Editing a minibinder against a Brevundimonas DUF6916 protein

The starting design was a 94-residue minibinder with no reliably predicted position on its target, a DUF6916 domain-containing protein from an unclassified Brevundimonas. All structures and effects on binding described here were computed, and none was measured in a laboratory.

Target sequence: MSVESPPMLLQAYHFTPFAGRQWLVDTQPKAITIQLDEVENLRGGMPGGRDPFVLIFSTPWDTLLVEGHYLMRPGQDAEAVSIHLIPTQTAPGPRRKYHAVFN

Starting binder sequence: MSQEEFIDAAFVIYEMLREGFPNYMVGMSVIDDTAYFYAKRPGSPRPFRVAVPRSVLERVVREGEERGEEVRERRYREVFERVYRELERALRAS

Each variant was made from the template, meaning the best design so far. Residues belong to the binder unless marked as the target's.

Pro47Trp, in a loop, ranked worse than the starting design. Neither version could be placed on the target with confidence, so contacts did not explain the loss.

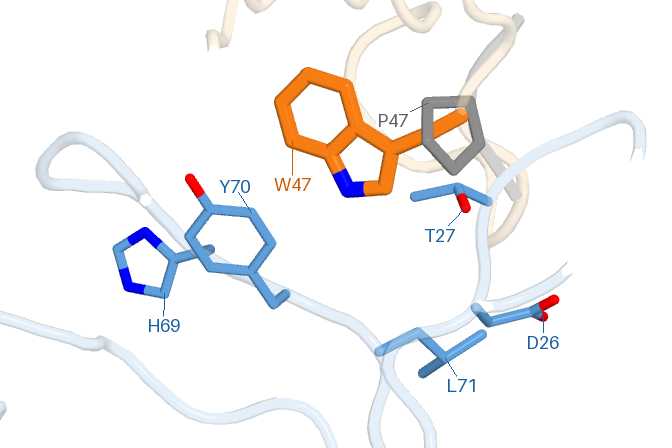
Pro47Trp near target Thr27, His69 and Tyr70, with the old binder laid onto the new pose, the old side chain gray, the new one orange and target residues blue. Dashes in these pictures mark polar contacts in a single prediction; the text counts only contacts that most of the models share.

Asp32Gly, in another loop, left predicted affinity about the same. Gly32 made a backbone-to-backbone hydrogen bond with target Asp62, but this brought no clear advantage, and the edit was not kept.

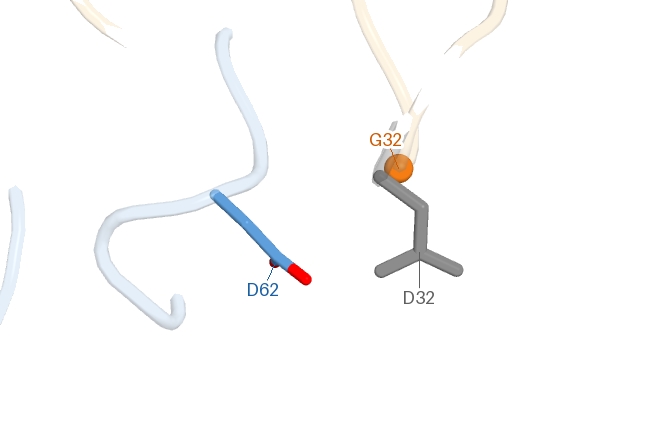
Asp32Gly beside target Asp62.

Gln3Met, in the first helix, also ranked level with the starting design. The methionine lay against target Trp61 and Asp62, a contact that apparently was not enough alone. The template stayed as it was.

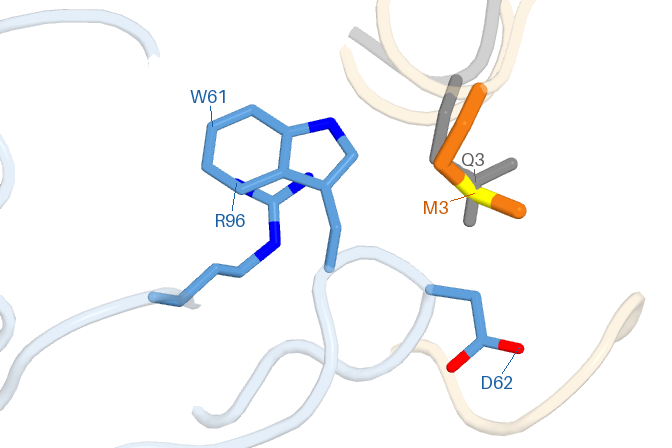
Gln3Met with target Trp61, Asp62 and Arg96.

With Gln3Met and Ser29Ile together, predicted affinity rose sharply. The binder now had a defined pose, with Met3 against target Trp61 and Asp62, and Ile29, in the first strand, against target Thr27 and Tyr70. Since Gln3Met alone had changed little, Ser29Ile made the difference, at least in the presence of Met3. A branched hydrocarbon probably covered the target's threonine methyl and aromatic ring better than a small polar serine could. This variant became the template.

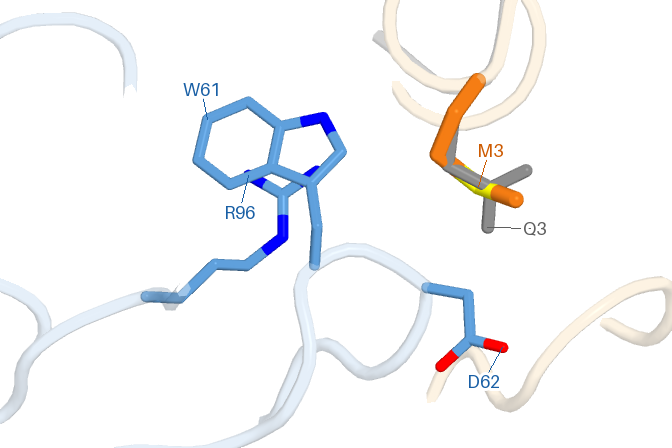
Gln3Met in the paired variant, with target Trp61, Asp62 and Arg96.

Glu4Arg and Ile7Val, both in the first helix, gave what was expected to be a much weaker binder. Glu4 had rested on target Trp61, hydrogen-bonded to it and formed a salt bridge with target Arg96, while Ile7 had packed against target Leu64. The variant had no dependable pose. Repulsion between the arginines and the shorter reach of valine were both plausible causes, and their effects could not be separated.

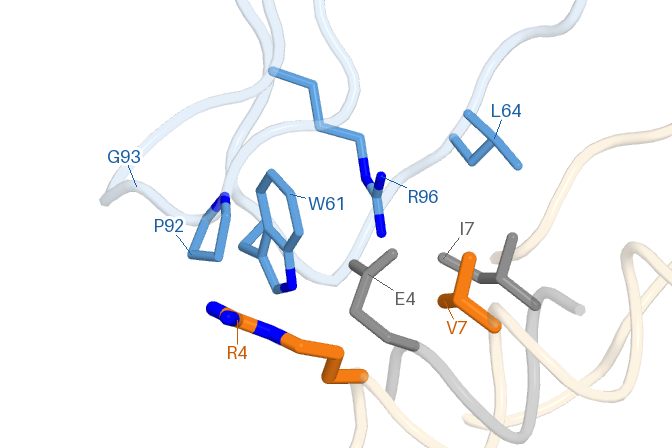
Glu4Arg and Ile7Val with target Trp61, Leu64 and Arg96.

Tyr38Trp, in the second strand, made the modelled interface deteriorate badly. Tyr38 had hydrogen-bonded to the backbone of target Gln28, and with tryptophan the binder's placement became uncertain. The bulkier indole, which has no hydroxyl, probably could not reproduce that bond in the same space.

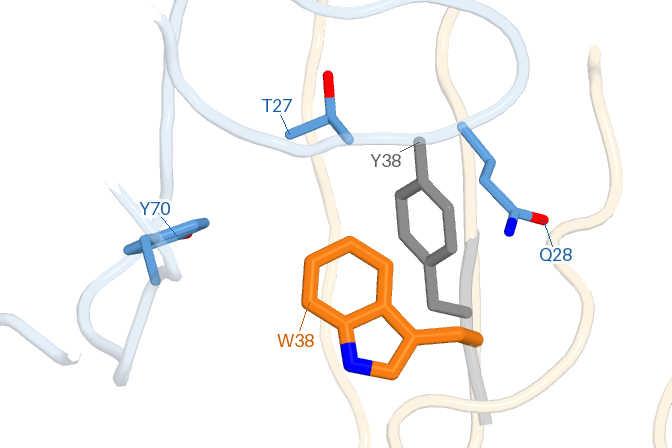
Tyr38Trp with target Thr27, Gln28 and Tyr70.

Glu4Met lowered predicted affinity. Methionine still lay on target Trp61, but lost the hydrogen bond to it and the salt bridge with target Arg96. New packing between Val30 and target Leu64 did not make up for this, suggesting that the glutamate's carboxylate mattered as well as its bulk.

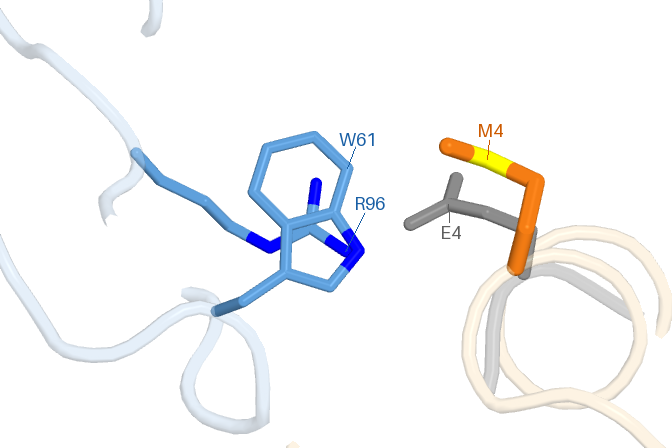
Glu4Met with target Trp61 and Arg96.

Gly27Ser, in the first strand, improved the modelled interface greatly and was carried forward. Glycine had only grazed target Val66, and serine lightly touched both target Val66 and Tyr70. So small a change in contact did not explain the gain. One possibility was that serine, being less flexible and better suited to a beta strand, steadied this stretch of backbone.

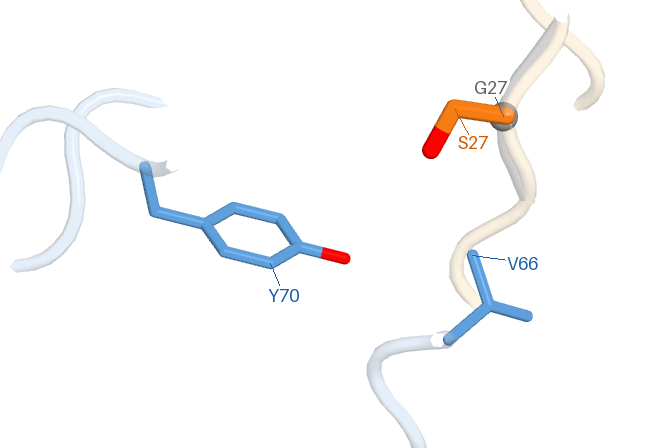
Gly27Ser with target Val66 and Tyr70.

Met3Gln combined with Tyr38Ser ranked far worse than the new template. Gln3 kept the contacts with target Trp61 and Asp62 and added a hydrogen bond to the latter's backbone. Ser38 made no consistent contact, so the bond to target Gln28 was gone, and Arg49 also lost its packing on target Pro29. These losses pointed toward position 38, where serine was probably too short, although neither edit was tested alone.

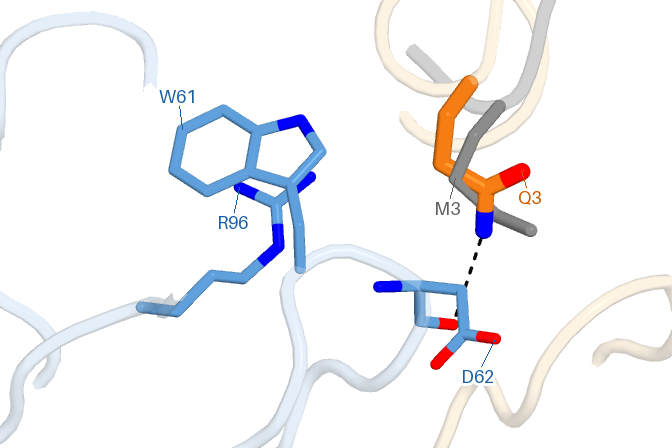
Met3Gln with target Trp61, Asp62 and Arg96.

Asp32Gly with Arg49Ser made little difference to predicted affinity. Glycine kept the backbone hydrogen bond with target Asp62 while removing a negative charge close to it. In the third strand, Ser49 only brushed target Gln28 and Pro29, where arginine had packed, and Tyr38 gained packing on target Gln28. The edits may have offset each other, or each may have mattered little. The template was unchanged.

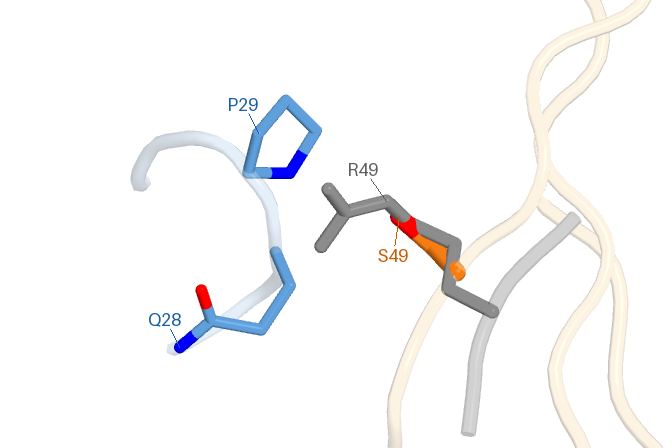
Arg49Ser with target Gln28 and Pro29.

After Ile29Asp, predicted affinity fell steeply. Isoleucine had sat against target Thr27, whereas the aspartate variant had no settled pose. Burying a carboxylate is costly, and the result agreed with the earlier serine comparison in suggesting a need for a nonpolar side chain here.

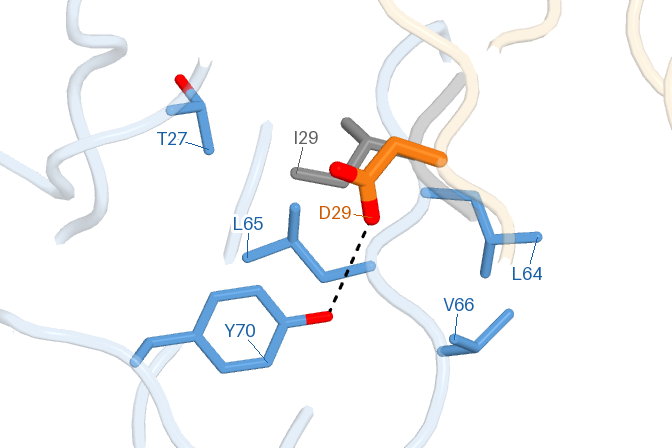
Ile29Asp with target Thr27, Leu65 and Tyr70.

Phe11Tyr together with Asp32Gly was expected to be a stronger binder, and both edits entered the template. Tyr11, in the first helix, covered target Leu64 and Val66 as phenylalanine had. Gly32 again kept its backbone bond with target Asp62 and removed the neighbouring like charge. The earlier neutral variants containing Asp32Gly hinted at a contribution from Tyr11, but they had different backgrounds, and no new contact explained a role for the hydroxyl. The gain could be assigned only to the pair.

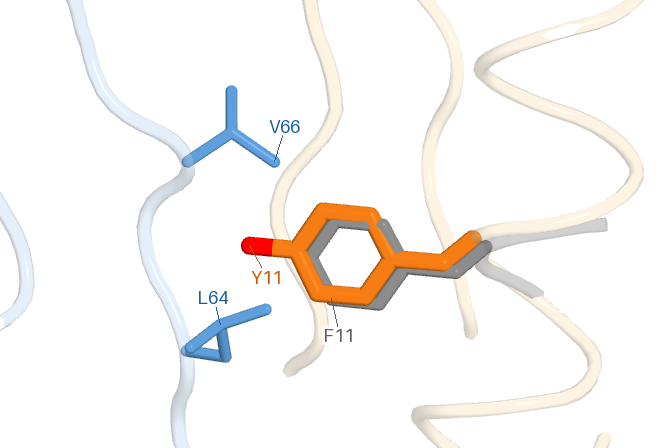
Phe11Tyr with target Leu64 and Val66.

Tyr14Phe, further along the first helix, ranked about the same as this template and was not adopted. Either ring rested on target Val66, so the hydroxyl appeared dispensable.

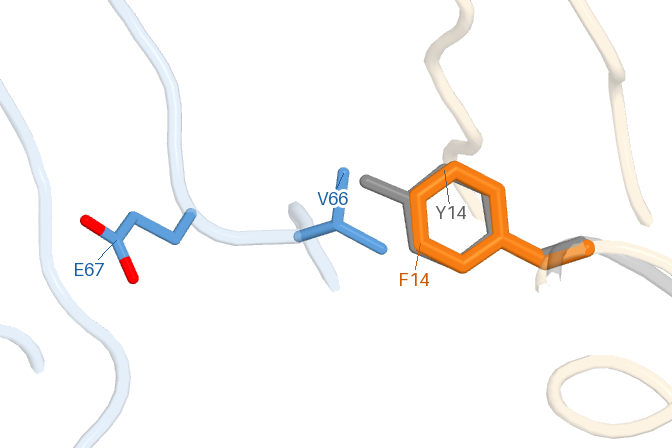
Tyr14Phe with target Val66 and Glu67.

With the loop edit Arg46Lys, predicted affinity held steady. Both positive side chains made only glancing contact with target Gln28, as would suit a peripheral position. Ile29 gained a contact with target Leu65 without evident benefit, and Arg46 was retained.

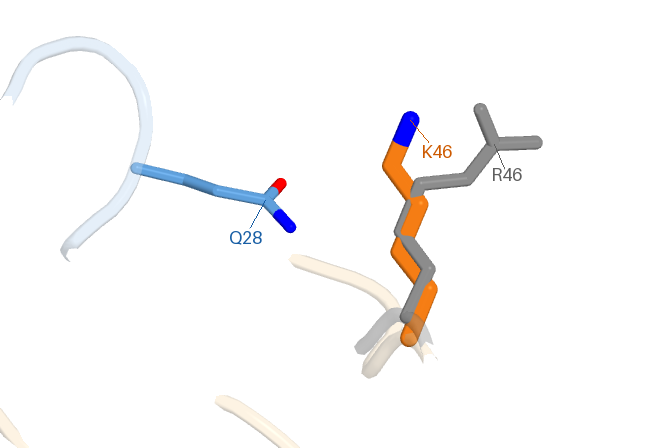
Arg46Lys beside target Gln28.

Met28Ile and Arg49Met caused a large deterioration in the modelled interface. Ile28, in the first strand, still packed against target Val66 but lost the backbone hydrogen bond that Met28 had made with it. Met49 preserved the contact with target Pro29. Hydrogen bonds appeared between Glu4 and target Trp61 and between the Pro47 backbone and target Gln28, and Tyr36 met target Pro29, yet these did not compensate. Branching close to the backbone at position 28 may have disturbed the fit, though the loss of Arg49 could also have contributed.

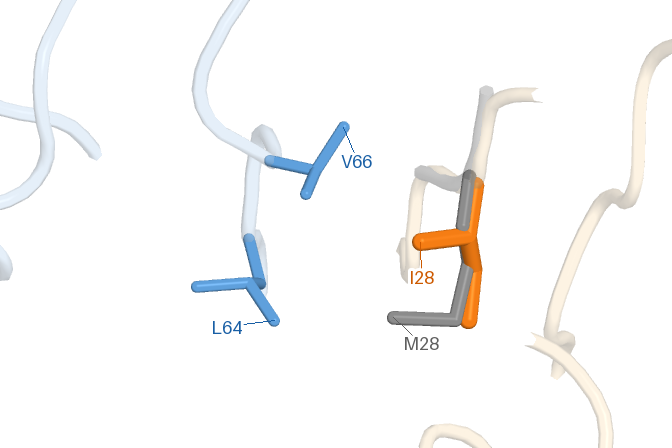
Met28Ile with target Leu64 and Val66.

The variant with Ser27Met and Arg49Ile was expected to be a weaker binder. Met27 pressed more fully on target Val66 and Tyr70 than serine had, and Ile49 reached target Gln28 as well as Pro29. Ile29 and Val30 gained packing on target Leu65 and Leu64, respectively, and Glu4 hydrogen-bonded to target Trp61. However, the hydrogen bonds from Met28 to target Val66 and from Tyr38 to target Gln28 both disappeared. The extra contacts seemed a poor exchange for these bonds to the target's backbone.

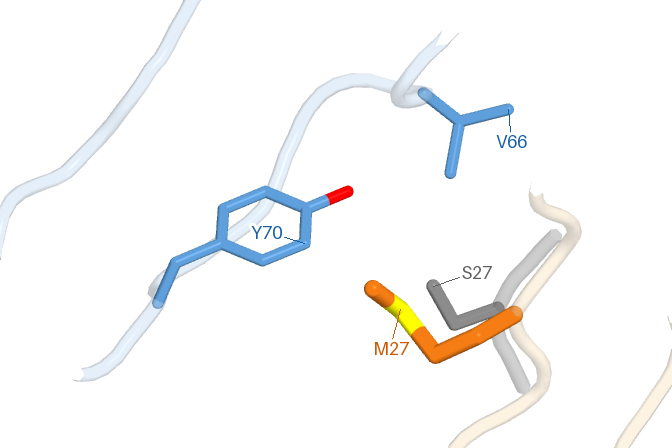
Ser27Met with target Val66 and Tyr70.

Met3Gln with Tyr24His left the ranking essentially unchanged, and neither edit was kept. Gln3 stayed against target Asp62 and traded packing on target Trp61 for a hydrogen bond to that aspartate's backbone. Loop position 24 made no lasting target contact with either side chain. This apparent tolerance of glutamine strengthened the suspicion that Tyr38Ser had caused the earlier drop when paired with Met3Gln.

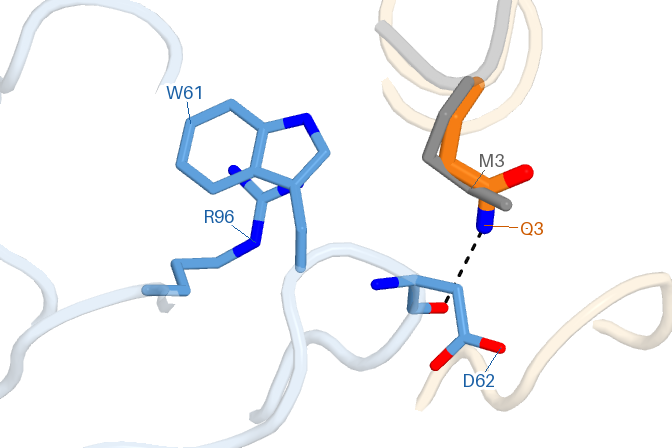
Met3Gln with target Trp61, Asp62 and Arg96.

Met28Leu with Gly32Tyr sent predicted affinity sharply down. Leu28 retained both the packing and the backbone bond with target Val66. Tyr32 retained the backbone bond with target Asp62 and added packing against it. The contacts therefore did not account for the loss or show which edit was responsible.

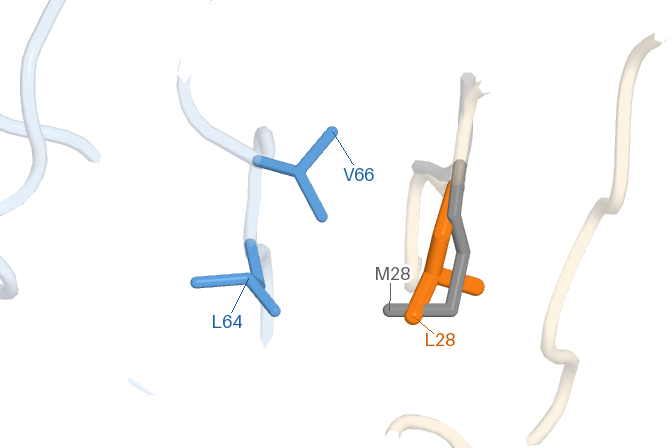
Met28Leu with target Leu64 and Val66.

Glu4Trp with Met28Leu likewise ranked far worse. Trp4 only skimmed target Trp61 and could not replace the salt bridge with target Arg96. Leu28 again kept its contacts, while Val30 gained packing on target Leu64 and Tyr36 on target Pro29. Losing the glutamate probably hurt, as before. Every variant replacing Met28 had also ranked far worse, which suggested a preference for its flexible, unbranched shape, but each had carried a second edit.

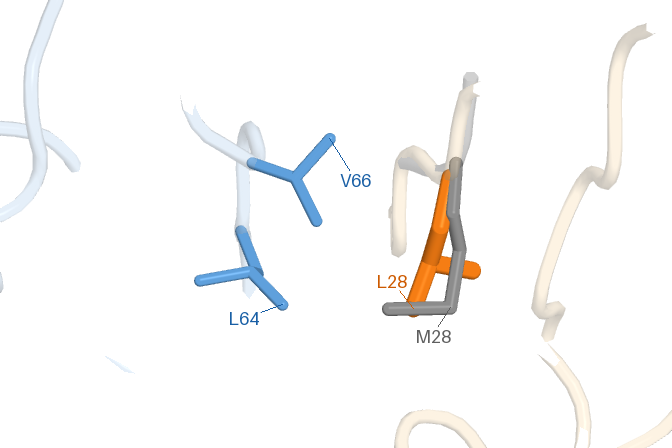
Met28Leu alongside target Leu64 and Val66.

The best design overall carried Gln3Met, Phe11Tyr, Gly27Ser, Ser29Ile and Asp32Gly. It ranked far better than the start and had a confidently predicted interface.

Final binder sequence: MSMEEFIDAAYVIYEMLREGFPNYMVSMIVIGDTAYFYAKRPGSPRPFRVAVPRSVLERVVREGEERGEEVRERRYREVFERVYRELERALRAS

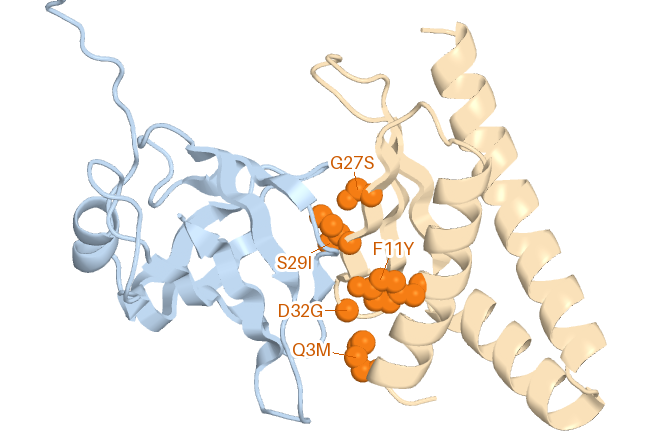
The whole final complex, with the target pale blue, the binder pale orange and side chains that differ from the start as orange spheres.

Against this target, the predictions favored a binder that paired backbone to backbone, through positions 28, 30 and 32, with target Val66, Leu64 and Asp62. Along that stretch they favored serine over glycine at 27 and a hydrophobic isoleucine at 29 against target Thr27. Methionine at 28 and glycine at 32 belonged to the best combination, although their benefits were not isolated. Tyrosine at 38 supplied a hydrogen bond to the backbone of target Gln28, with Arg49 resting on the adjacent target Pro29.

On the first helix, the predictions favored glutamate at 4, against target Trp61 and paired with target Arg96. Ile7 and aromatic rings at 11 and 14 covered the hydrophobic patch of target Leu64 and Val66. Positions 3, 14, 24 and 46 appeared to tolerate the alternatives tried. The predictions disfavored removing the acid at 4, putting serine or aspartate at 29, replacing Tyr38 with serine or tryptophan, and adding packing at the expense of hydrogen bonds to the target's backbone.